# Mutating a minibinder against a Saccharophagus degradans response regulator receiver

The target is a response regulator receiver from Saccharophagus degradans.

Target sequence: MYTIPDVTQPSAGPIPILIAEDDDDDRLLMQHVFERVFSLSRMHFVEDGQEVLDYLMGQGAYAESSLLEPKLIILDLNMPIISGKDVLLALKANAKYCHIPVVIYSTSDAKADIRWCYTNGAAGYIVKPASIQAMETALMTLGVYWGDLVRLP

Starting 68-residue binder: GKTIEVDVSGITEEQIEKGKKVGAALFYLFRTTKSLDVVREFLKNVIFPPEMKDFAKAVIAALKKLQQ

In silico complex, binder last:
Amino acid sequence: MYTIPDVTQPSAGPIPILIAEDDDDDRLLMQHVFERVFSLSRMHFVEDGQEVLDYLMGQGAYAESSLLEPKLIILDLNMPIISGKDVLLALKANAKYCHIPVVIYSTSDAKADIRWCYTNGAAGYIVKPASIQAMETALMTLGVYWGDLVRLP
Amino acid sequence: GKTIEVDVSGITEEQIEKGKKVGAALFYLFRTTKSLDVVREFLKNVIFPPEMKDFAKAVIAALKKLQQ
């Protein structure tokens, strides 16, 4: 028998989150839901995989910016030019960024995609919910306990 | 707070260690919503690593017993 403890309190305040989603409609929907769940200005949205790398490295549009290093990256798989899979590989191959947990947020429920992402270091995989209510539930549960469930090393 | 007991027969200590945070999240969700249907909907969209599947199933079984 294993006893599961009661996790009743949030253990951490708002964390910096970097979100990559190239679809305008999906990005707007995520903004509406995430802002309710996390309710803070600690989130930053980018539209492609190159922007993820530029943000982390302080390059391109982010040169000379004072940016918070994200404690979590949420990453769509289906982005043009540099895909979410390419970003995941690049992040996990880089000693400076491989510690940042990457959660995949994708319409794909294909077993091959899920297996590939976990094999390559994803910390989680979310199949985009069909309803706003399901999305709020998923994100609230993960977000409220992020500090406890996916505590950063 | 309350706790639940999970039957971990056939589940390794490594699988339990890796899945214990997921188990806590599922228990929290069930306790706050009083609904296994909400827990099941959450699991349709949030896919955990394969090594956590057996432990997650054991947690669901424990929640079903608690609901009865």

All structures and effects on binding here are computed, and none has been measured experimentally.

## 1. T32R/N45Y

With T32R/N45Y, the binder may well bind the target about as before. In the starting design, T32 on helix 1 has no stable partner, while N45 on helix 2 hydrogen-bonds to the backbone of target V127 and rests against P129. The mutant cannot be placed reliably, so the tie says little about either side chain. The starting design remains the incumbent.

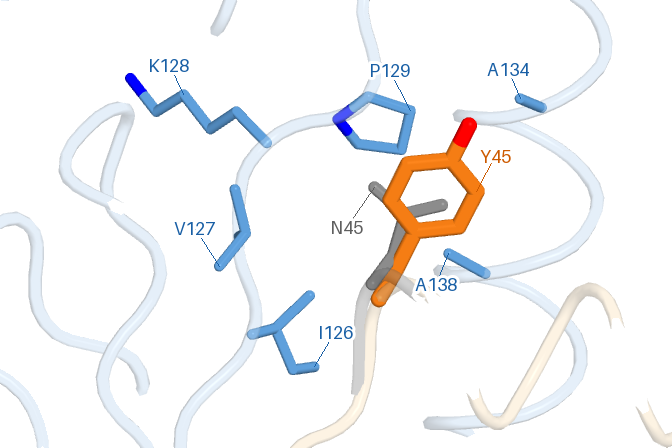
N45Y near target V127, P129 and A134, with the old side chain gray, the new one orange and target residues blue. Throughout, dashed lines are the polar contacts of just the one model drawn; the text counts only contacts that most of the models share.

## 2. V46W

In this binder, V46W is predicted to leave binding essentially unaltered. V46, in the loop after helix 2, contacts target I126. The indole keeps that contact and extends to target L142 and Y145, but binder K21 loses target L149. The gain and loss may cancel, and valine stays.

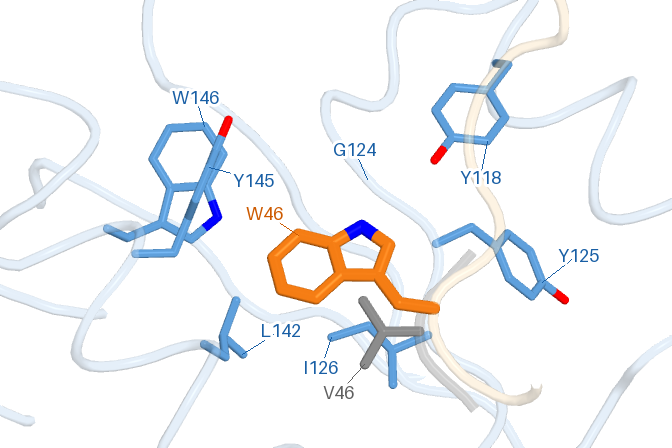
V46W with target I126, L142 and Y145.

## 3. V59Y

Modeling suggests that the binder loses affinity upon V59Y. The valine, on helix 3, lies against I4 in the target's N-terminal segment. With tyrosine, no dependable binding mode emerges. The ring may be too large for this spot, though I cannot point to a clash. The mutation is dropped.

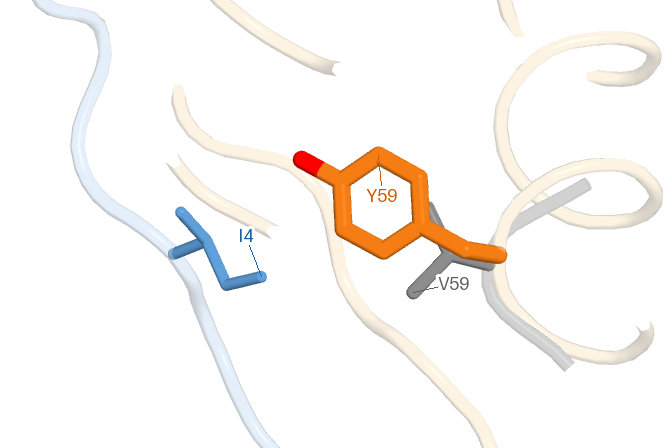
V59Y beside target I4.

## 4. F42Q/N45Y

With F42Q/N45Y, the binder is predicted to hold the target more firmly. On helix 2, F42 lies over target A138 and T141, whereas glutamine contacts T137 and hydrogen-bonds to the A138 backbone. Y45 gives up asparagine's side-chain bond to target V127 but keeps the main-chain one, and lays its ring against V127 and P129.

Binder V46 now meets A138 and T141, perhaps using room the phenylalanine vacates. Binder Y28 gains target M140, while E5 lets go of target T3. Neither mutation can be credited alone, and the pair becomes the incumbent.

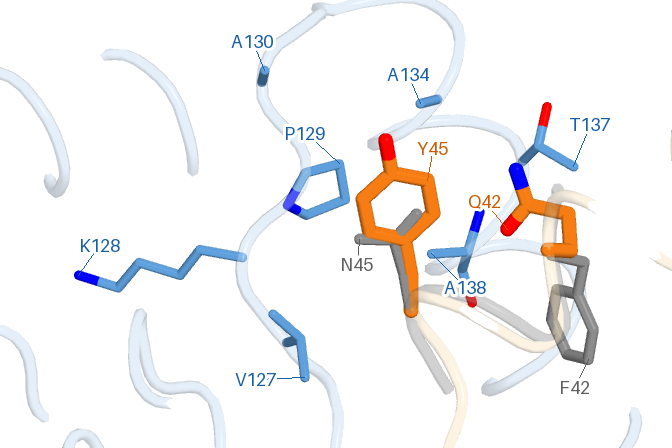
F42Q/N45Y with target V127, P129, T137 and A138.

## 5. E5W

E5W is an approximately affinity-neutral change in the computed complex. Glutamate and tryptophan alike touch only target M1 from the binder's N-terminal loop, and binder R31 loses its contact with target D6. The larger side chain finds no new partner, which may explain the lack of gain. E5 is retained.

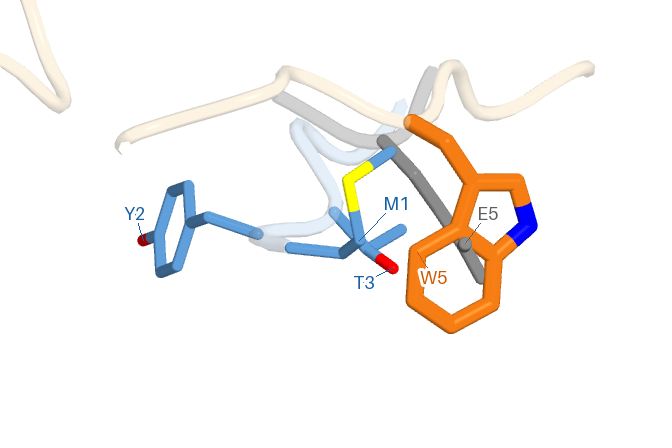
E5W alongside target M1, Y2 and T3.

## 6. A25D/F48V

With A25D/F48V, the binder may well bind far less avidly. A25 on helix 1 and F48 in the loop before helix 3 both contact target Y145, and the mutant has no trustworthy docked arrangement. Putting a carboxylate against a largely nonpolar patch could be costly, as could removing an aromatic ring from it. Both mutations are discarded.

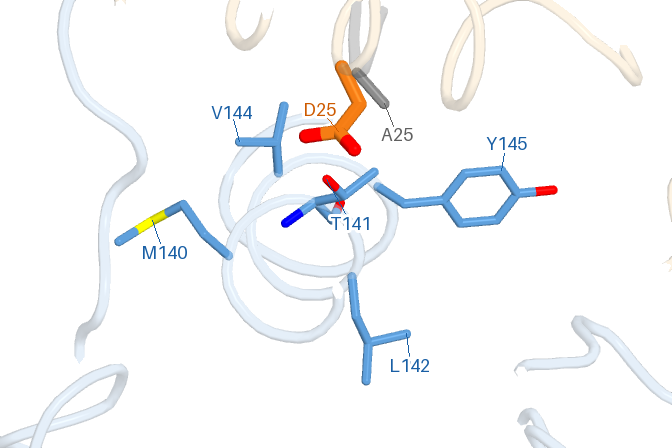
A25D, laid onto the earlier design's pose, near target T141, V144 and Y145.

## 7. E5N/V8F

In this binder, E5N/V8F is expected to reduce binding sharply. Both sites are in the N-terminal loop, where E5 touches target M1, and V8 touches M1 and Y2. The mutant's position on the target is uncertain. Since position 5 tolerates tryptophan, I suspect the bulk of F8, but it is never tested alone. The incumbent stands.

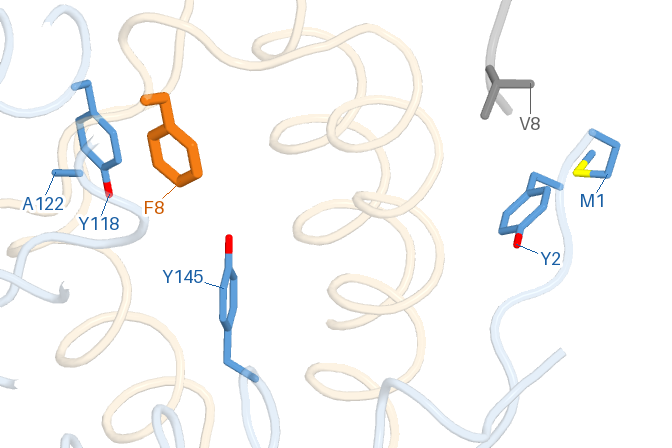
V8F, laid onto the earlier design's pose, near target M1 and Y2.

## 8. K21R

Modeling suggests that the binder gains a great deal of affinity upon K21R. On helix 1, lysine simply leans on target Y145. Arginine keeps that contact, adds W146 and hydrogen-bonds to the Y145 backbone. Its flat guanidinium can lie against aromatic rings while donating to a carbonyl, which plausibly explains the gain.

Binder L29 also picks up target T141, although Q42 loses its bond to target A138 and F55 leaves target I4. This mutant is the new incumbent.

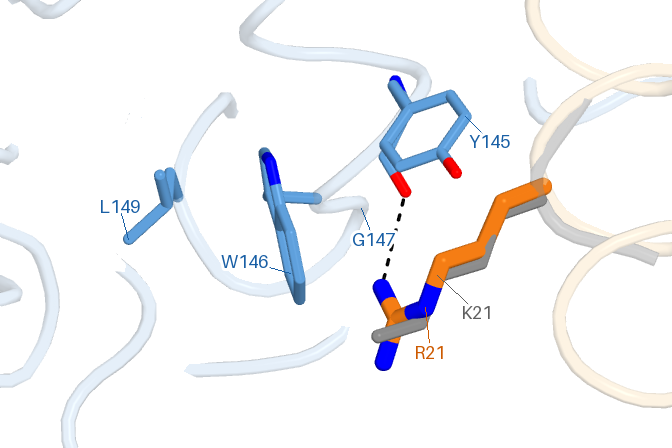
K21R with target Y145 and W146.

## 9. E5W/Y28W

With E5W/Y28W, the binder is predicted to hold the target much less firmly. In the incumbent, E5 touches target M1, and Y28 on helix 1 contacts target M140, V144 and L152. The mutant yields no reliable complex. E5W alone was neutral in an earlier background, so the likelier cause is an indole that fits poorly at position 28. Neither is kept.

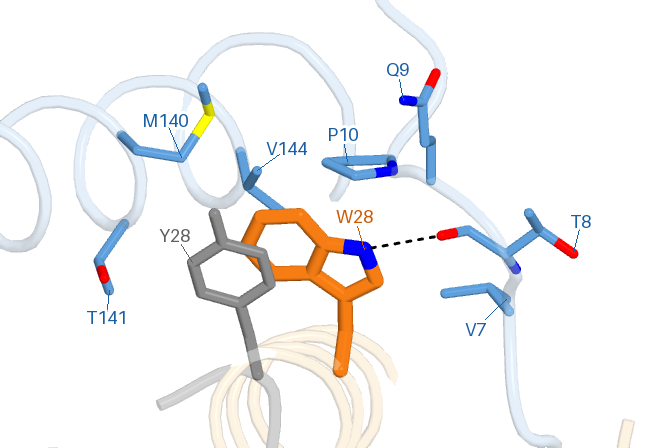
Y28W among target V7, M140, T141 and V144.

## 10. A24K

A24K is an affinity-reducing change in the modeled complex. The alanine, on helix 1, only grazes target I4, V7 and V144. Lysine makes fuller contact with V7 but brings a charge into nonpolar surroundings, a probable cost. Binder L29 loses target T141, and new contacts from binder E5 and D7 to target T3 and M1 do not compensate. Alanine stays.

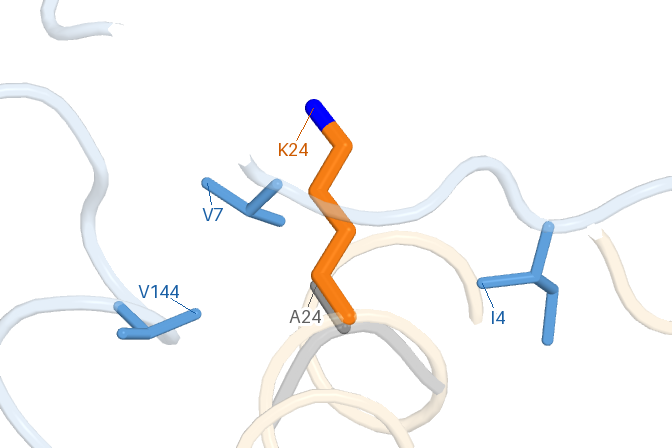
A24K with target I4, V7 and V144.

## 11. I4L

With I4L, the binder may well bind much less avidly. In the binder's N-terminal loop, either isomer forms a main-chain hydrogen bond with the target's own I4 and nestles against it. Binder E5 gains target T3 and Y28 gains target V7, while L29 loses target T141. These shifts do not explain so large a drop. Isoleucine is retained.

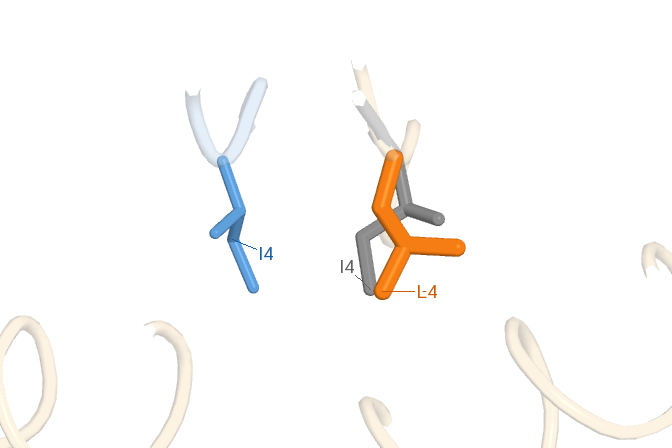
Binder mutation I4L opposite target I4.

## 12. Y28L/F48L

In this binder, Y28L/F48L is predicted to reduce binding greatly. It removes the ring that covers target M140, V144 and L152 from helix 1, along with the loop's ring against target Y145. No convincing binding mode remains. Leucine preserves hydrophobicity, so shape or aromatic surface probably matters at one or both sites. The incumbent is unchanged.

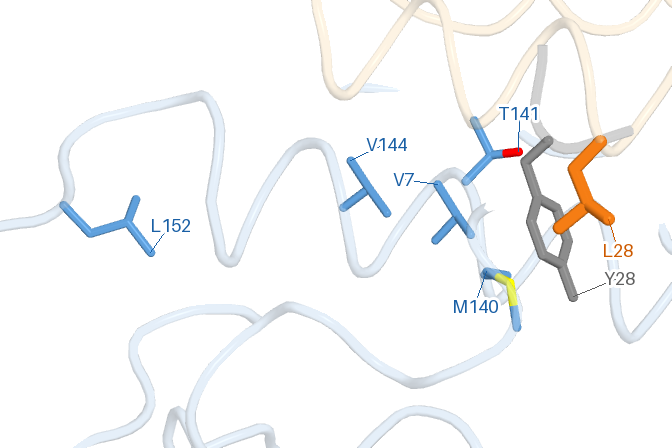
Y28L with target M140, V144 and L152.

## 13. K20N/V46E

Modeling suggests that the binder loses affinity upon K20N/V46E. On helix 1, N20 keeps lysine's contact with target Y2 and adds hydrogen bonds to it. In the loop, E46 abandons valine's partners, target A138 and T141, for Y125 and a main-chain bond to Y118.

Elsewhere, binder V22, A25 and Q42 gain contacts, but L29 loses target T141, and R21 loses both target W146 and its bond to Y145. That weakened arginine site may outweigh the new hydrogen bonds. The pair is dropped.

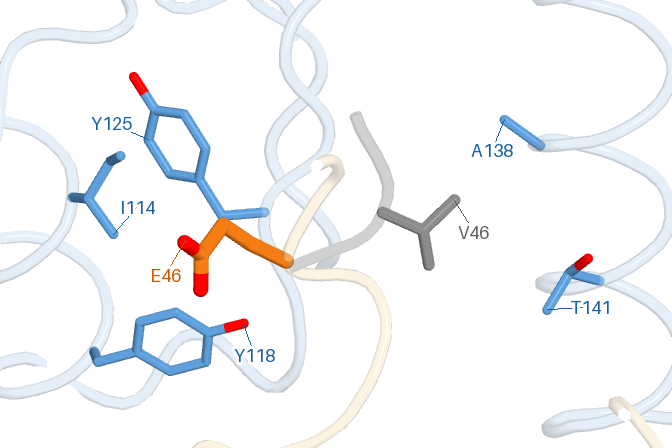
V46E among target Y118, Y125, A138 and T141.

## 14. P50V

With P50V, the binder is expected to hold the target far less firmly. P50 opens helix 3 and sits against target Y118, whereas valine finds no lasting partner. Binder L29 also loses target T141, though Q42 and F55 gain target A138 and Y2, respectively. Proline probably supplies both a ring to meet the tyrosine and rigidity for the preceding loop, and it stays.

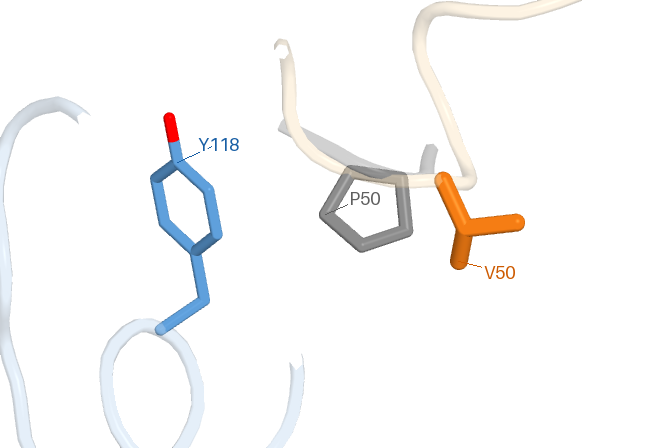
P50V beside target Y118.

## 15. A24G

A24G is predicted to be an affinity-reducing change. Like alanine, glycine only brushes target I4, V7 and V144. Binder V22, A25 and Q42 even gain contacts, with target Y145, V144 and A138, so the interface does not explain the loss. Glycine may destabilize helix 1. Alanine, which fares better than both a larger and a smaller residue, is kept.

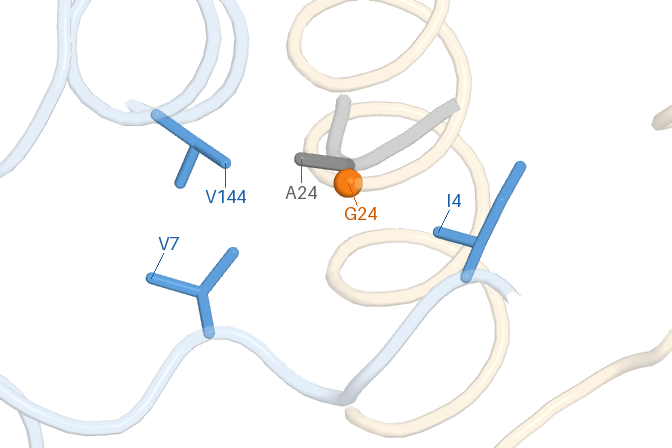
A24G near target I4, V7 and V144.

## 16. R21K/A25V/Y45N

With R21K/A25V/Y45N, the binder may well bind far less avidly. On helix 1, K21 forms a salt bridge with target D148 but lacks arginine's W146 contact and bond to the Y145 backbone. V25 shifts from target Y145 to T141 and V144, while binder Y28 loses V144 and L29 loses T141, suggesting crowding. On helix 2, N45 regains its side-chain bond to target V127.

Given mutant 8, losing the arginine probably contributes, but the three effects cannot be separated. None is carried forward.

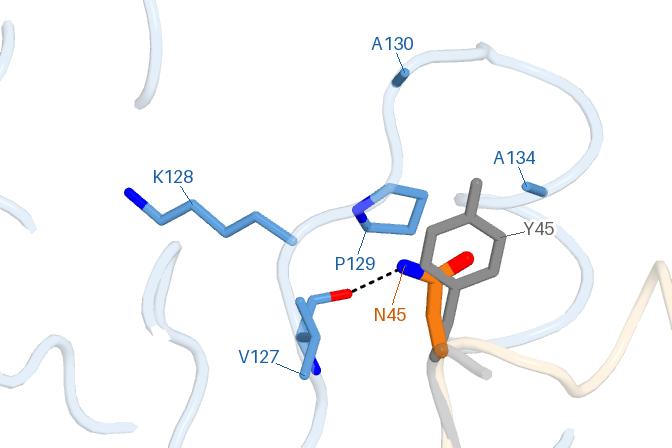
Y45N with target V127, P129 and A134.

## 17. K20R/T32R/V38A

In this binder, K20R/T32R/V38A is predicted to boost binding. On helix 1, R32 reaches target T137 and hydrogen-bonds to it, where threonine had no steady partner, while R20 relinquishes lysine's contact with target Y2. Position 38, on helix 2, has no stable target contact before or after. Binder Y45 gains target A134, and binder I4 no longer rests against target I4.

R32 offers the most visible explanation, but it is never isolated, and mutant 1 carried it without benefit. All three mutations enter the incumbent.

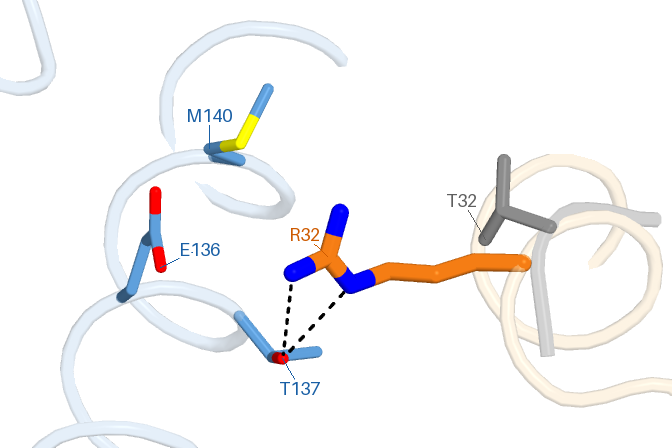
T32R with target E136, T137 and M140.

## 18. R32H/Q42L/F48Y

Modeling suggests that the binder loses much of its affinity upon R32H/Q42L/F48Y. In the incumbent, R32 and Q42 both contact target T137, hydrogen-bonding to T137 and the A134 backbone, respectively, and F48 meets target Y145. The mutant cannot be docked with any certainty. Histidine is shorter than arginine, leucine's side chain cannot hydrogen-bond, and tyrosine adds a hydroxyl to accommodate. Any of these could hurt, and all are discarded.

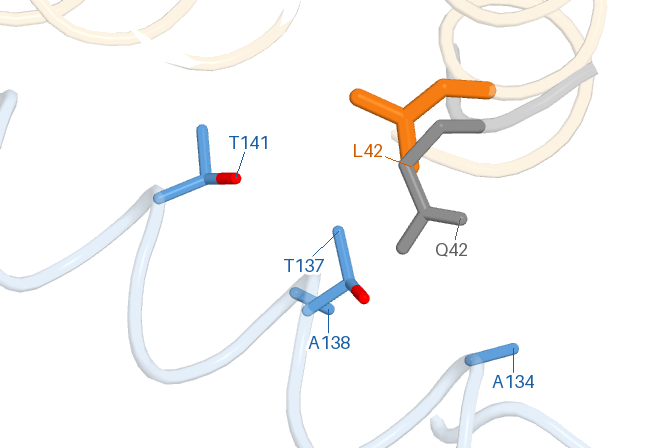
Q42L, laid onto the earlier design's pose, near target A134, T137 and A138.

## 19. K44W

With K44W, the binder is predicted to hold the target much less firmly. At this helix 2 position, lysine and tryptophan both merely skim target V127, so the contacts do not account for the drop. An effect on the binder's own conformation is possible. Lysine stays.

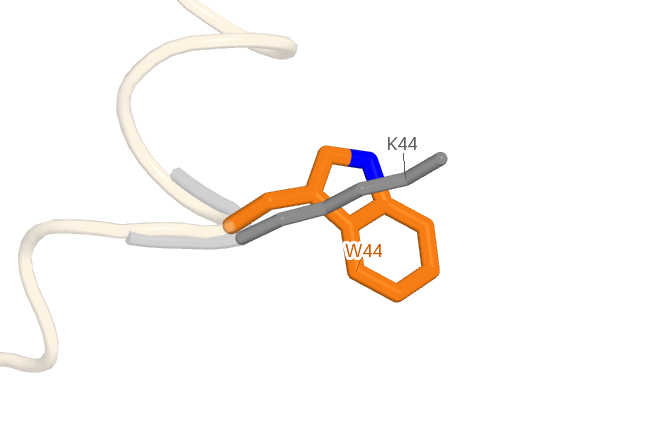
Close-up of K44W, with no target residue near enough to be drawn.

## The final design and what the target favors

The best design is mutant 17, which carries K20R/K21R/T32R/V38A/F42Q/N45Y. It is predicted to bind far better than the starting design, and its interface is modeled with confidence.

Final sequence: GKTIEVDVSGITEEQIEKGRRVGAALFYLFRRTKSLDAVREQLKYVIFPPEMKDFAKAVIAALKKLQQ

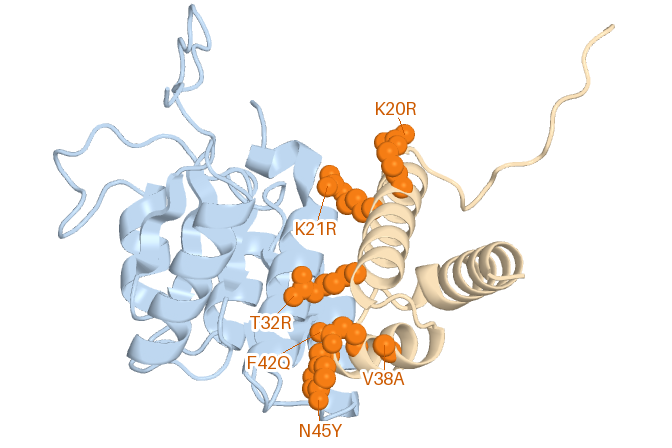
The final complex, with the target pale blue, the binder pale orange and side chains that differ from the start as orange spheres.

The predictions favor arginine at binder position 21, the only single mutation with a clear gain. In the final model it engages target Y145 and W146 and forms a salt bridge with D148, although binder E17 also lies close to that like charge.

Along the target helix from A134 to Y145, they favor closely fitted, largely nonpolar side chains: a small A25 and aromatic F48 at Y145, Y28 over M140, T141 and V144, and L29 and V46 at T141. Around target A134 and T137, they favor long hydrogen-bond donors, R32 and Q42, though both arrived with other mutations.

At the target's strand, binder Y45 and I47 make main-chain bonds to V127 and Y125, with their side chains covering P129 and I114. Binder P49 and P50 meet target Y118, and the predictions prefer proline to valine at 50.

They argue against lysine or glycine at 24, leucine at 4, and large aromatics at 44 or 59. From combined mutations only, they also caution against acids at 25 or 46, phenylalanine at 8, and replacing Y28 or F48. Extra bulk at 5 or 46 brings no predicted benefit, and added contacts alone are a poor guide, since several mutants gain them and still fare worse.